# Mutating a nanobody against a DUF960 domain-containing protein from Bacillota

Target, the DUF960 domain-containing protein: MFNGKRYITRGIKENIRVDMQIYMWKLIDKLKRKENFQLDYLQVFKLEPKKIDGLTFQKIIHKQEVEPYSDTKIVSVSDIVSKKIFVISSTDEEGQEYSTMMLSNEY

Starting nanobody (VHH), numbered sequentially along the chain: QLQLVESGGGLVQAGGSMRLSCAASGSIDDSVMGWHRQAPGKQRELVAAIEEDDTLYDDSVKGRFTISRDNTKNTVYLQMNSLKVEDTAVYYCARYDDGNFTSYYWGQGTQVTVSS

Backbone model:
Amino acid sequence: MFNGKRYITRGIKENIRVDMQIYMWKLIDKLKRKENFQLDYLQVFKLEPKKIDGLTFQKIIHKQEVEPYSDTKIVSVSDIVSKKIFVISSTDEEGQEYSTMMLSNEY
Amino acid sequence: QLQLVESGGGLVQAGGSMRLSCAASGSIDDSVMGWHRQAPGKQRELVAAIEEDDTLYDDSVKGRFTISRDNTKNTVYLQMNSLKVEDTAVYYCARYDDGNFTSYYWGQGTQVTVSS
């Protein structure tokens, strides 16, 4: 799962900076390399603002639903976003894997 | 101080093909590299990115554009097929720093014009 070409939707392109997109793809890649770990076809990212001592940071919560997993990152960025993102692993009619990152409202 | 130099742009008829090149002044072996484009009056947007063999595309170029790299030449390519008028833009090569959310490294851009 999560092998092959990766695509982003219009919602991602218009709302999520590219380095954040790459960061989320790398978080999935980290799970792919984890020993004895079952990877779900659906990866969920919750992007939320986080206040710490009057400053606002980007919180990124990475989750799976079927095989339990949750990890939280807090990073400093100029453009804080509040969005729910799905990354879905799929197989085309020819049997080739591909993955798509989308906003949850584009699902 | 990494430098990125794009080439291969120009004028092409709709339905045609074009290959862009991006030569880097240093090694790209461990880097995420990409192509962005900026049409008149619009913001710069991602077209494609590559890290090792992993590729990422905007879905509007699915099946038409292919990103590739040659690490022995420190060069990234964008093969553009089935070009449309809406692909008209300045195309920029980029190198990303992952995990730090800092500025990207950009080339100067190369103009691609698709005529009907």

All structures and binding outcomes here were computed by a predictive model, and none was measured in an experiment.

## Design 1: D29S/G99E/T102E

D29S/G99E/T102E was superior to the starting nanobody by the score and became the running best. Binder positions 29 (CDR1) and 99 (CDR3) had no lasting contact with the target before or after, and Glu102, like the threonine it replaced, only grazed target Arg17 and Asp19. Nearby, binder Asp98 gained packing against target Ile22. These contacts did little to explain the gain, and no single mutation could be credited.

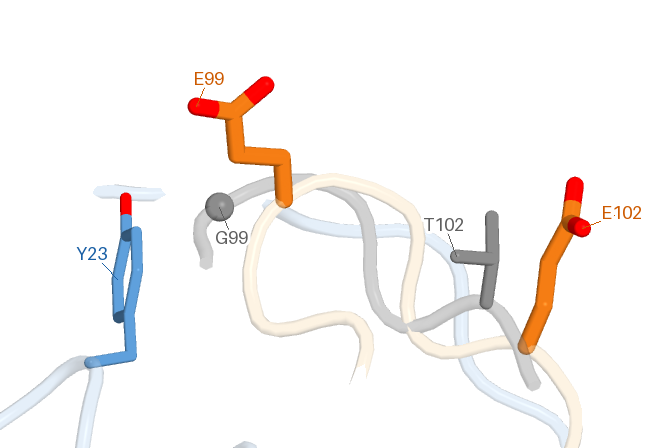
T102E and G99E with target Tyr23, showing old side chains in gray, new ones in orange and the target in blue. Only one of the repeated predictions is pictured each time, with dashes for its possible hydrogen bonds; the description keeps to bonds found in a majority of the models.

## Design 2: F101I

F101I, in CDR3, was far inferior to the running best by the score. Binder Phe101 had rested against target Asp19, Met20, Tyr23, Val75 and Val77, with a hydrogen bond from its backbone to target Arg17. With isoleucine, the nanobody could not be placed reliably. A smaller, branched side chain was probably a poor substitute for a flat ring in this largely hydrophobic patch.

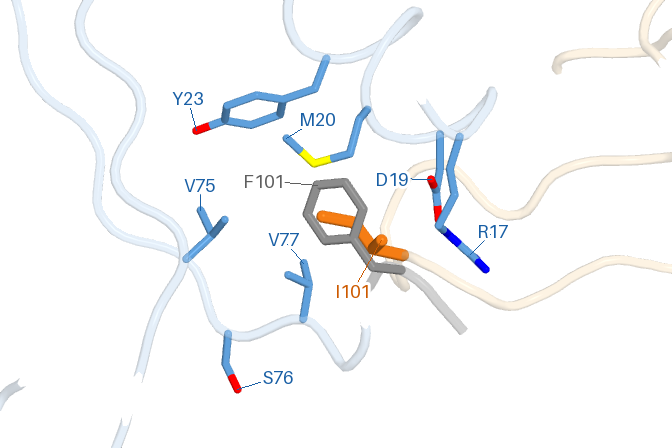
F101I with target Arg17, Asp19, Met20, Tyr23, Val75 and Val77.

## Design 3: L56E/F101L

By the score, L56E/F101L was far inferior to the running best. Binder Leu56, in CDR2, had lain against target Arg6, Ile8 and Trp25, so glutamate may have put a charge on a mostly nonpolar surface, while F101L removed the CDR3 ring. No dependable pose emerged, and the two effects could not be separated.

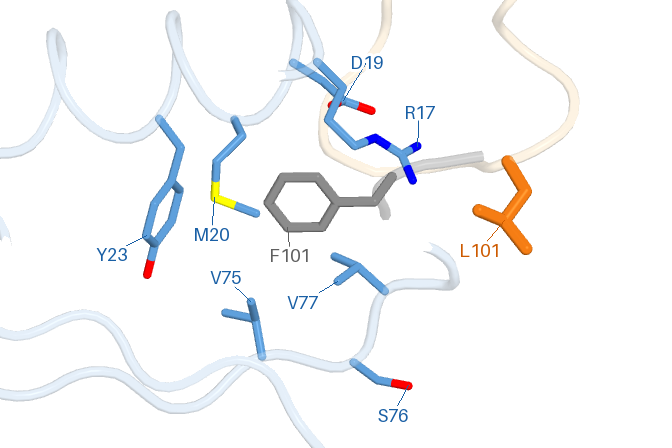
F101L laid onto the earlier design's pose, with target Met20, Tyr23, Val75 and Val77.

## Design 4: D58Y/D98E/Y104L

The combination D58Y/D98E/Y104L proved far inferior by the score, leaving design 1 as the running best. In CDR2, binder Tyr58 spread across target Ile8, Thr9, Arg10 and Lys13 but gave up the aspartate's salt bridge to that lysine. In CDR3, Glu98 kept the salt bridge to target Lys26, while Leu104 lost the packing and hydrogen bonds that Tyr104 had made with target Val18 and Asp19. Either loss could have outweighed the added packing.

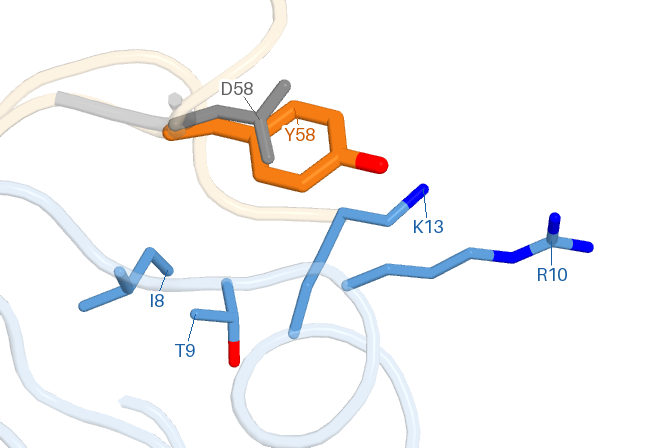
D58Y with target Ile8, Thr9, Arg10 and Lys13.

## Design 5: Y96I/N100R

Y96I/N100R, both in CDR3, was superior by the score and was carried forward in the new running best. Binder Tyr96 had contacted target Val18 and Ile22, whereas Ile96 met Asp19 and Ile22. Position 100 made no persistent contact as either residue.

Elsewhere, binder Glu102 gained packing and a salt bridge with target Arg17, as binder Phe101 lost its backbone hydrogen bond to that arginine and binder Asp98 left target Ile22. The loop may have settled more favorably, though either mutation could have been responsible.

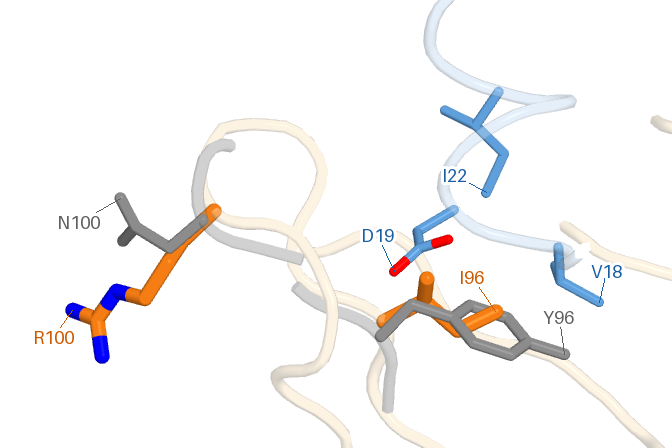
Y96I and N100R with target Val18, Asp19 and Ile22.

## Design 6: V32T/T55E/F101I

Against the new running best, V32T/T55E/F101I was far inferior by the score. Binder Thr32, in CDR1, sat more firmly on target Ile22 than valine had, and Glu55, in CDR2, kept the backbone hydrogen bond to target Arg6. Binder Ile101 stayed in the hydrophobic patch but no longer reached target Val75. Given design 2, F101I was the likeliest cause.

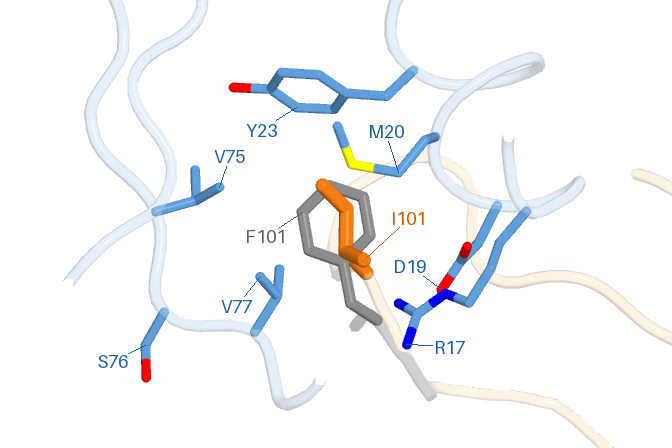
F101I with target Asp19, Met20, Tyr23, Val75 and Val77.

## Design 7: E52D/F101I/Y104V

E52D/F101I/Y104V came out far inferior to the running best by the score. Binder position 52, in CDR2, had no stable contact either way, and Ile101 again fell short of target Val75. Binder Tyr104 had packed against target Asp19 and hydrogen-bonded to it, while the much shorter valine only brushed Val18 and Asp19. Losing both aromatic rings plausibly loosened the fit of CDR3.

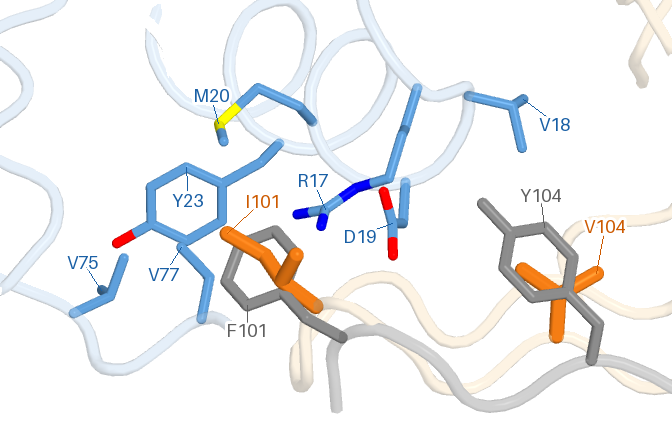
F101I and Y104V with target Val18, Asp19, Met20, Tyr23, Val75 and Val77.

## Design 8: T55E/F101I

The pair T55E/F101I was far inferior to the running best by the score. Binder Glu55 preserved the backbone link to target Arg6, but Ile101 held only target Asp19 and Val77, leaving Met20, Tyr23 and Val75. The salt bridge from binder Glu102 to target Arg17 also disappeared, as did a hydrogen bond from binder Tyr104 to target Asp19. This suggested that a poor fit at 101 could unsettle its neighbors.

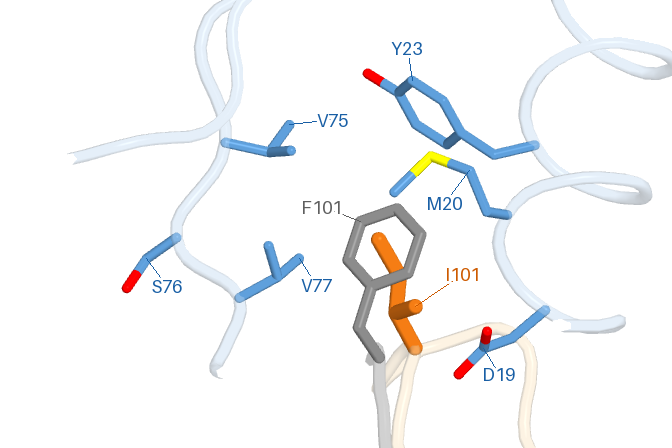
F101I with target Asp19, Met20, Tyr23 and Val75 through Val77.

## Design 9: F101L

On its own, F101L was far inferior to the running best by the score. Leucine reached the same target residues as phenylalanine, so its list of partners did not explain the drop. Elsewhere, binder Ile96 and Asp59 lost packing with target Ile22 and Ile8, respectively, and binder His36 gained it with target Val18. The ring may have filled the patch more closely or interacted better with the target's aromatic Tyr23.

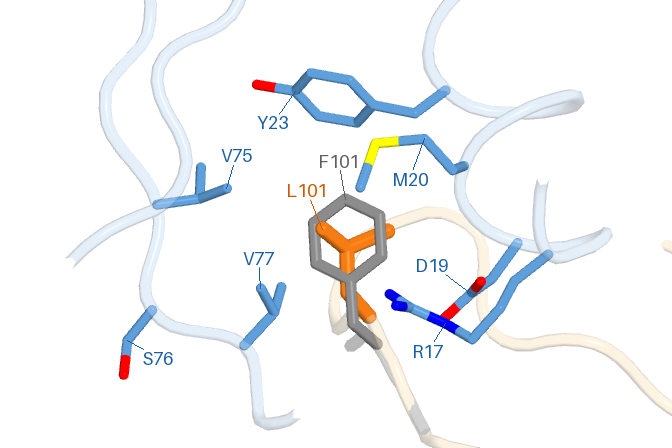
F101L with target Asp19, Met20, Tyr23, Val75 and Val77.

## Design 10: S31Y/F101I

S31Y/F101I gave a design far inferior to the running best by the score. Binder Ser31, in CDR1, had made no regular contact, and the variant's pose was too uncertain to show whether tyrosine added any. A ring there evidently did not make up for the one removed from CDR3.

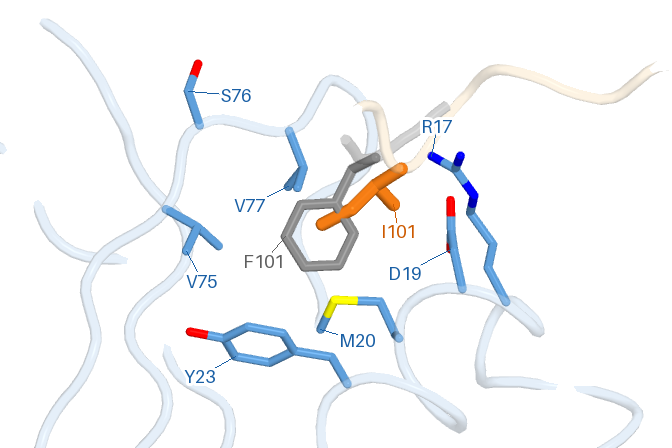
F101I with target Arg17, Met20, Tyr23, Val75 and Val77.

## Design 11: V32T/F101I

By the score, V32T/F101I was far inferior to the running best. Binder Val32 had only skimmed target Ile22, and threonine offered a similar shape with a polar hydroxyl. No reliable placement was found, but the loss of binder Phe101 again seemed the more likely cause.

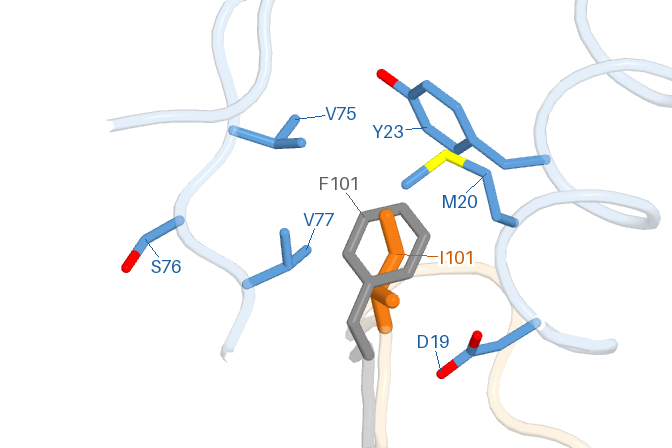
F101I with target Met20, Tyr23, Val75, Ser76 and Val77.

## Design 12: F101I

F101I alone, this time made on design 5, was far inferior to that running best by the score. As in design 2, the ring's packing gave way to an uncertain pose. The mutation was therefore damaging in both backgrounds, and the combinations containing it said little about their other mutations.

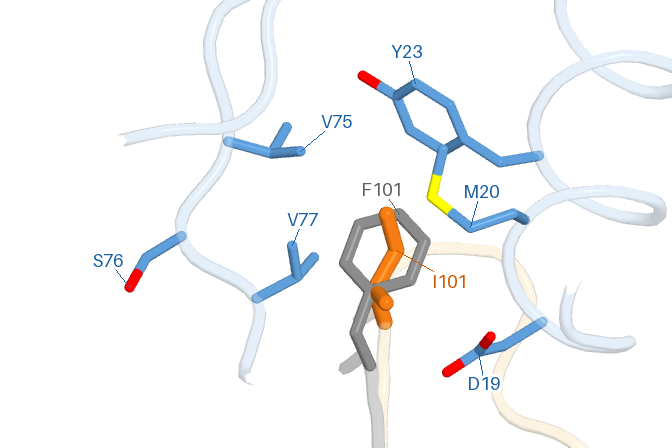
F101I with target Asp19, Met20, Tyr23, Val75 and Val77.

## Design 13: E102W

The CDR3 mutation E102W was far inferior to the running best by the score. Binder Glu102 had formed a salt bridge with target Arg17, packed against Arg17, Val77 and Ser78, and hydrogen-bonded to the side chain and backbone of Ser78. Its own backbone had bonded to target Asp19. The tryptophan variant had no trustworthy pose, probably because a bulky, neutral ring could not replace a carboxylate in this polar network.

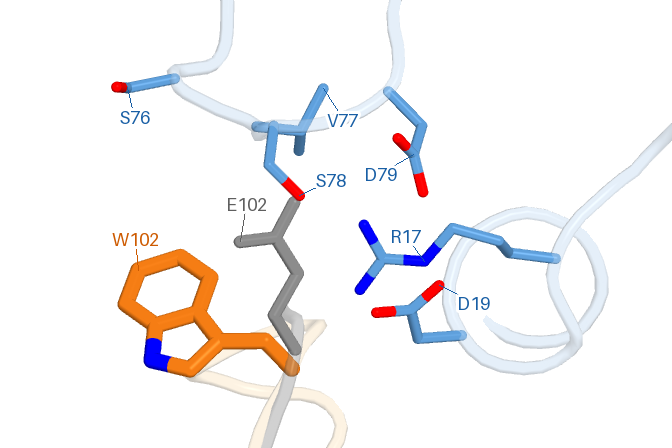
E102W with target Arg17, Asp19, Val77 and Ser78.

## Design 14: E52D/F101I

E52D/F101I turned out far inferior to the running best by the score, and its position on the target was unresolved. E52D shortened a binder side chain that had no consistent contact, while the loss of Phe101 from the hydrophobic patch was probably enough to account for the result.

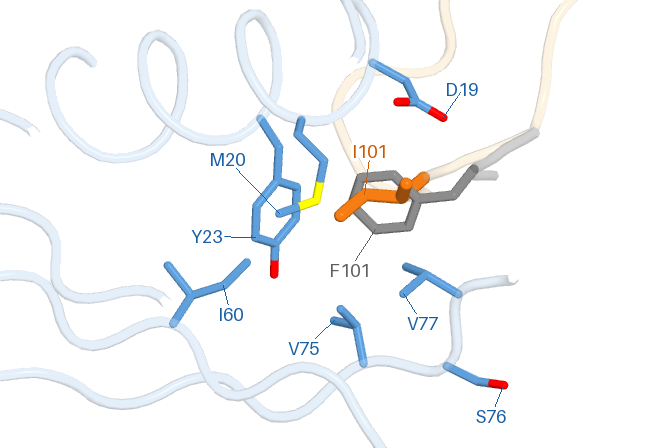
F101I with target Met20, Tyr23, Ile60, Val75 and Val77.

## Design 15: I96Y/E102W/Y104I

Compared with the running best, I96Y/E102W/Y104I was far inferior by the score. The restored binder Tyr96 touched target Val18 instead of Asp19 and Ile22. Binder Trp102 leaned on target Asp19 with none of glutamate's polar bonds, and binder Ile104 made no lasting contact. Binder Asp98 also lost its salt bridge to target Lys26. The loss of so much CDR3 polar bonding likely mattered, though each mutation's share was unclear.

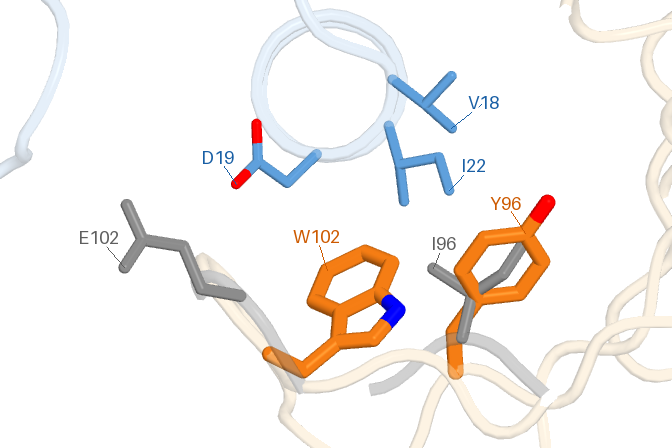
E102W and I96Y, with the old binder laid onto the new pose, beside target Val18, Asp19 and Ile22.

## Design 16: T55E

T55E by itself was superior by the score and became the running best. Binder position 55 kept its backbone hydrogen bond to target Arg6, and binder Asp59 lost packing with target Ile8, so the contacts did not explain the gain. Attraction between the new glutamate and target Lys5 or Arg6 was possible, although no salt bridge appeared. In designs 6 and 8, F101I had probably masked the benefit.

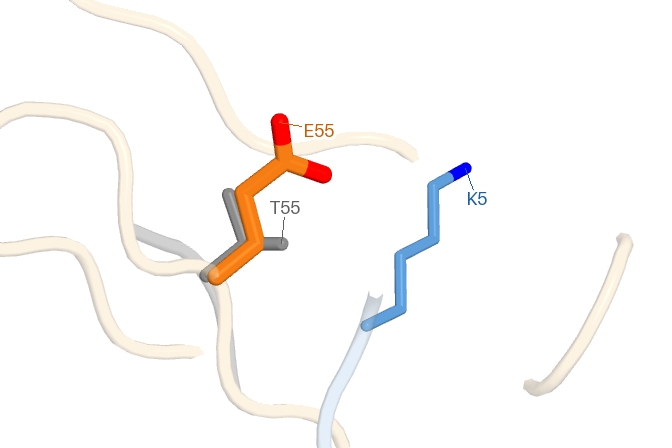
T55E with target Lys5.

## Design 17: Y57N

Y57N, in CDR2, was far inferior to the running best by the score. Binder Asn57 kept the backbone pairing with target Arg6 and Ile8, still touched Tyr7, and added a hydrogen bond to the backbone of Arg6. However, it lost tyrosine's packing against target Lys5, and binder Leu56 shifted from target Tyr7 to Ile8. The broad ring apparently contributed more than the extra hydrogen bond.

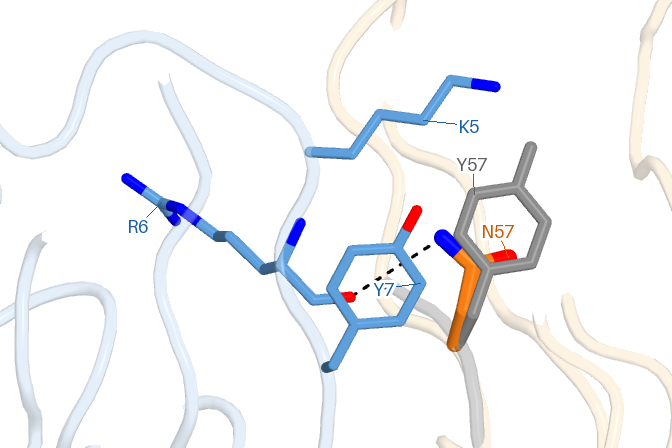
Y57N with target Lys5, Arg6 and Tyr7.

## The final design and what the predictions favored

Design 16 was the overall best, carrying D29S/T55E/Y96I/G99E/N100R/T102E. It was far superior to the start by the score, and its interface was predicted with confidence.

Final sequence: QLQLVESGGGLVQAGGSMRLSCAASGSISDSVMGWHRQAPGKQRELVAAIEEDDELYDDSVKGRFTISRDNTKNTVYLQMNSLKVEDTAVYYCARIDDERFESYYWGQGTQVTVSS

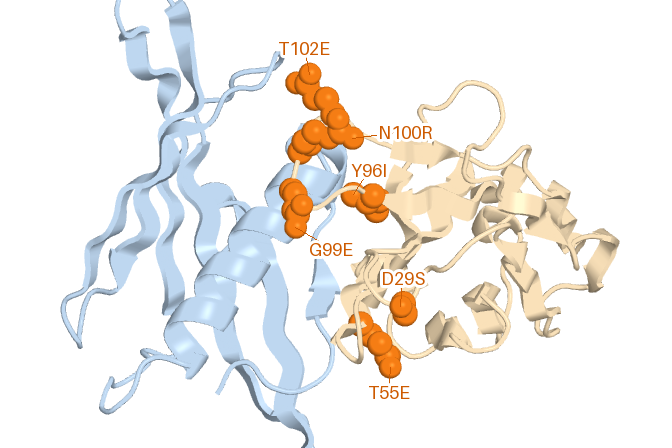
The final complex, with the target in pale blue, the binder in pale orange and side chains that differ from the start as orange spheres.

In CDR3, the predictions most clearly favored binder Phe101 against target Met20, Tyr23, Val75 and Val77, alongside an acidic Glu102 facing target Arg17 and Ser78. They also appeared to favor binder Tyr104 at target Asp19, although it was never changed alone.

Around CDR2, the best model paired the backbones of binder residues 55, 57 and 59 with the target strand from Arg6 to Ile8. Glutamate was preferred over threonine at 55, and tyrosine over asparagine at 57. That model also kept the binder's hydrophobic Leu56 against target Trp25, with binder Glu45 and Asp58 bridging to target Lys13, and binder Glu51 and Asp98 to target Lys26. None of these was tested in isolation.

For predicted binding, the changes to avoid were isoleucine or leucine at binder position 101, tryptophan at 102 and asparagine at 57. Less certainly, the predictions also disfavored an aliphatic residue at 104, a negative charge at 56 and removal of the charge at 58.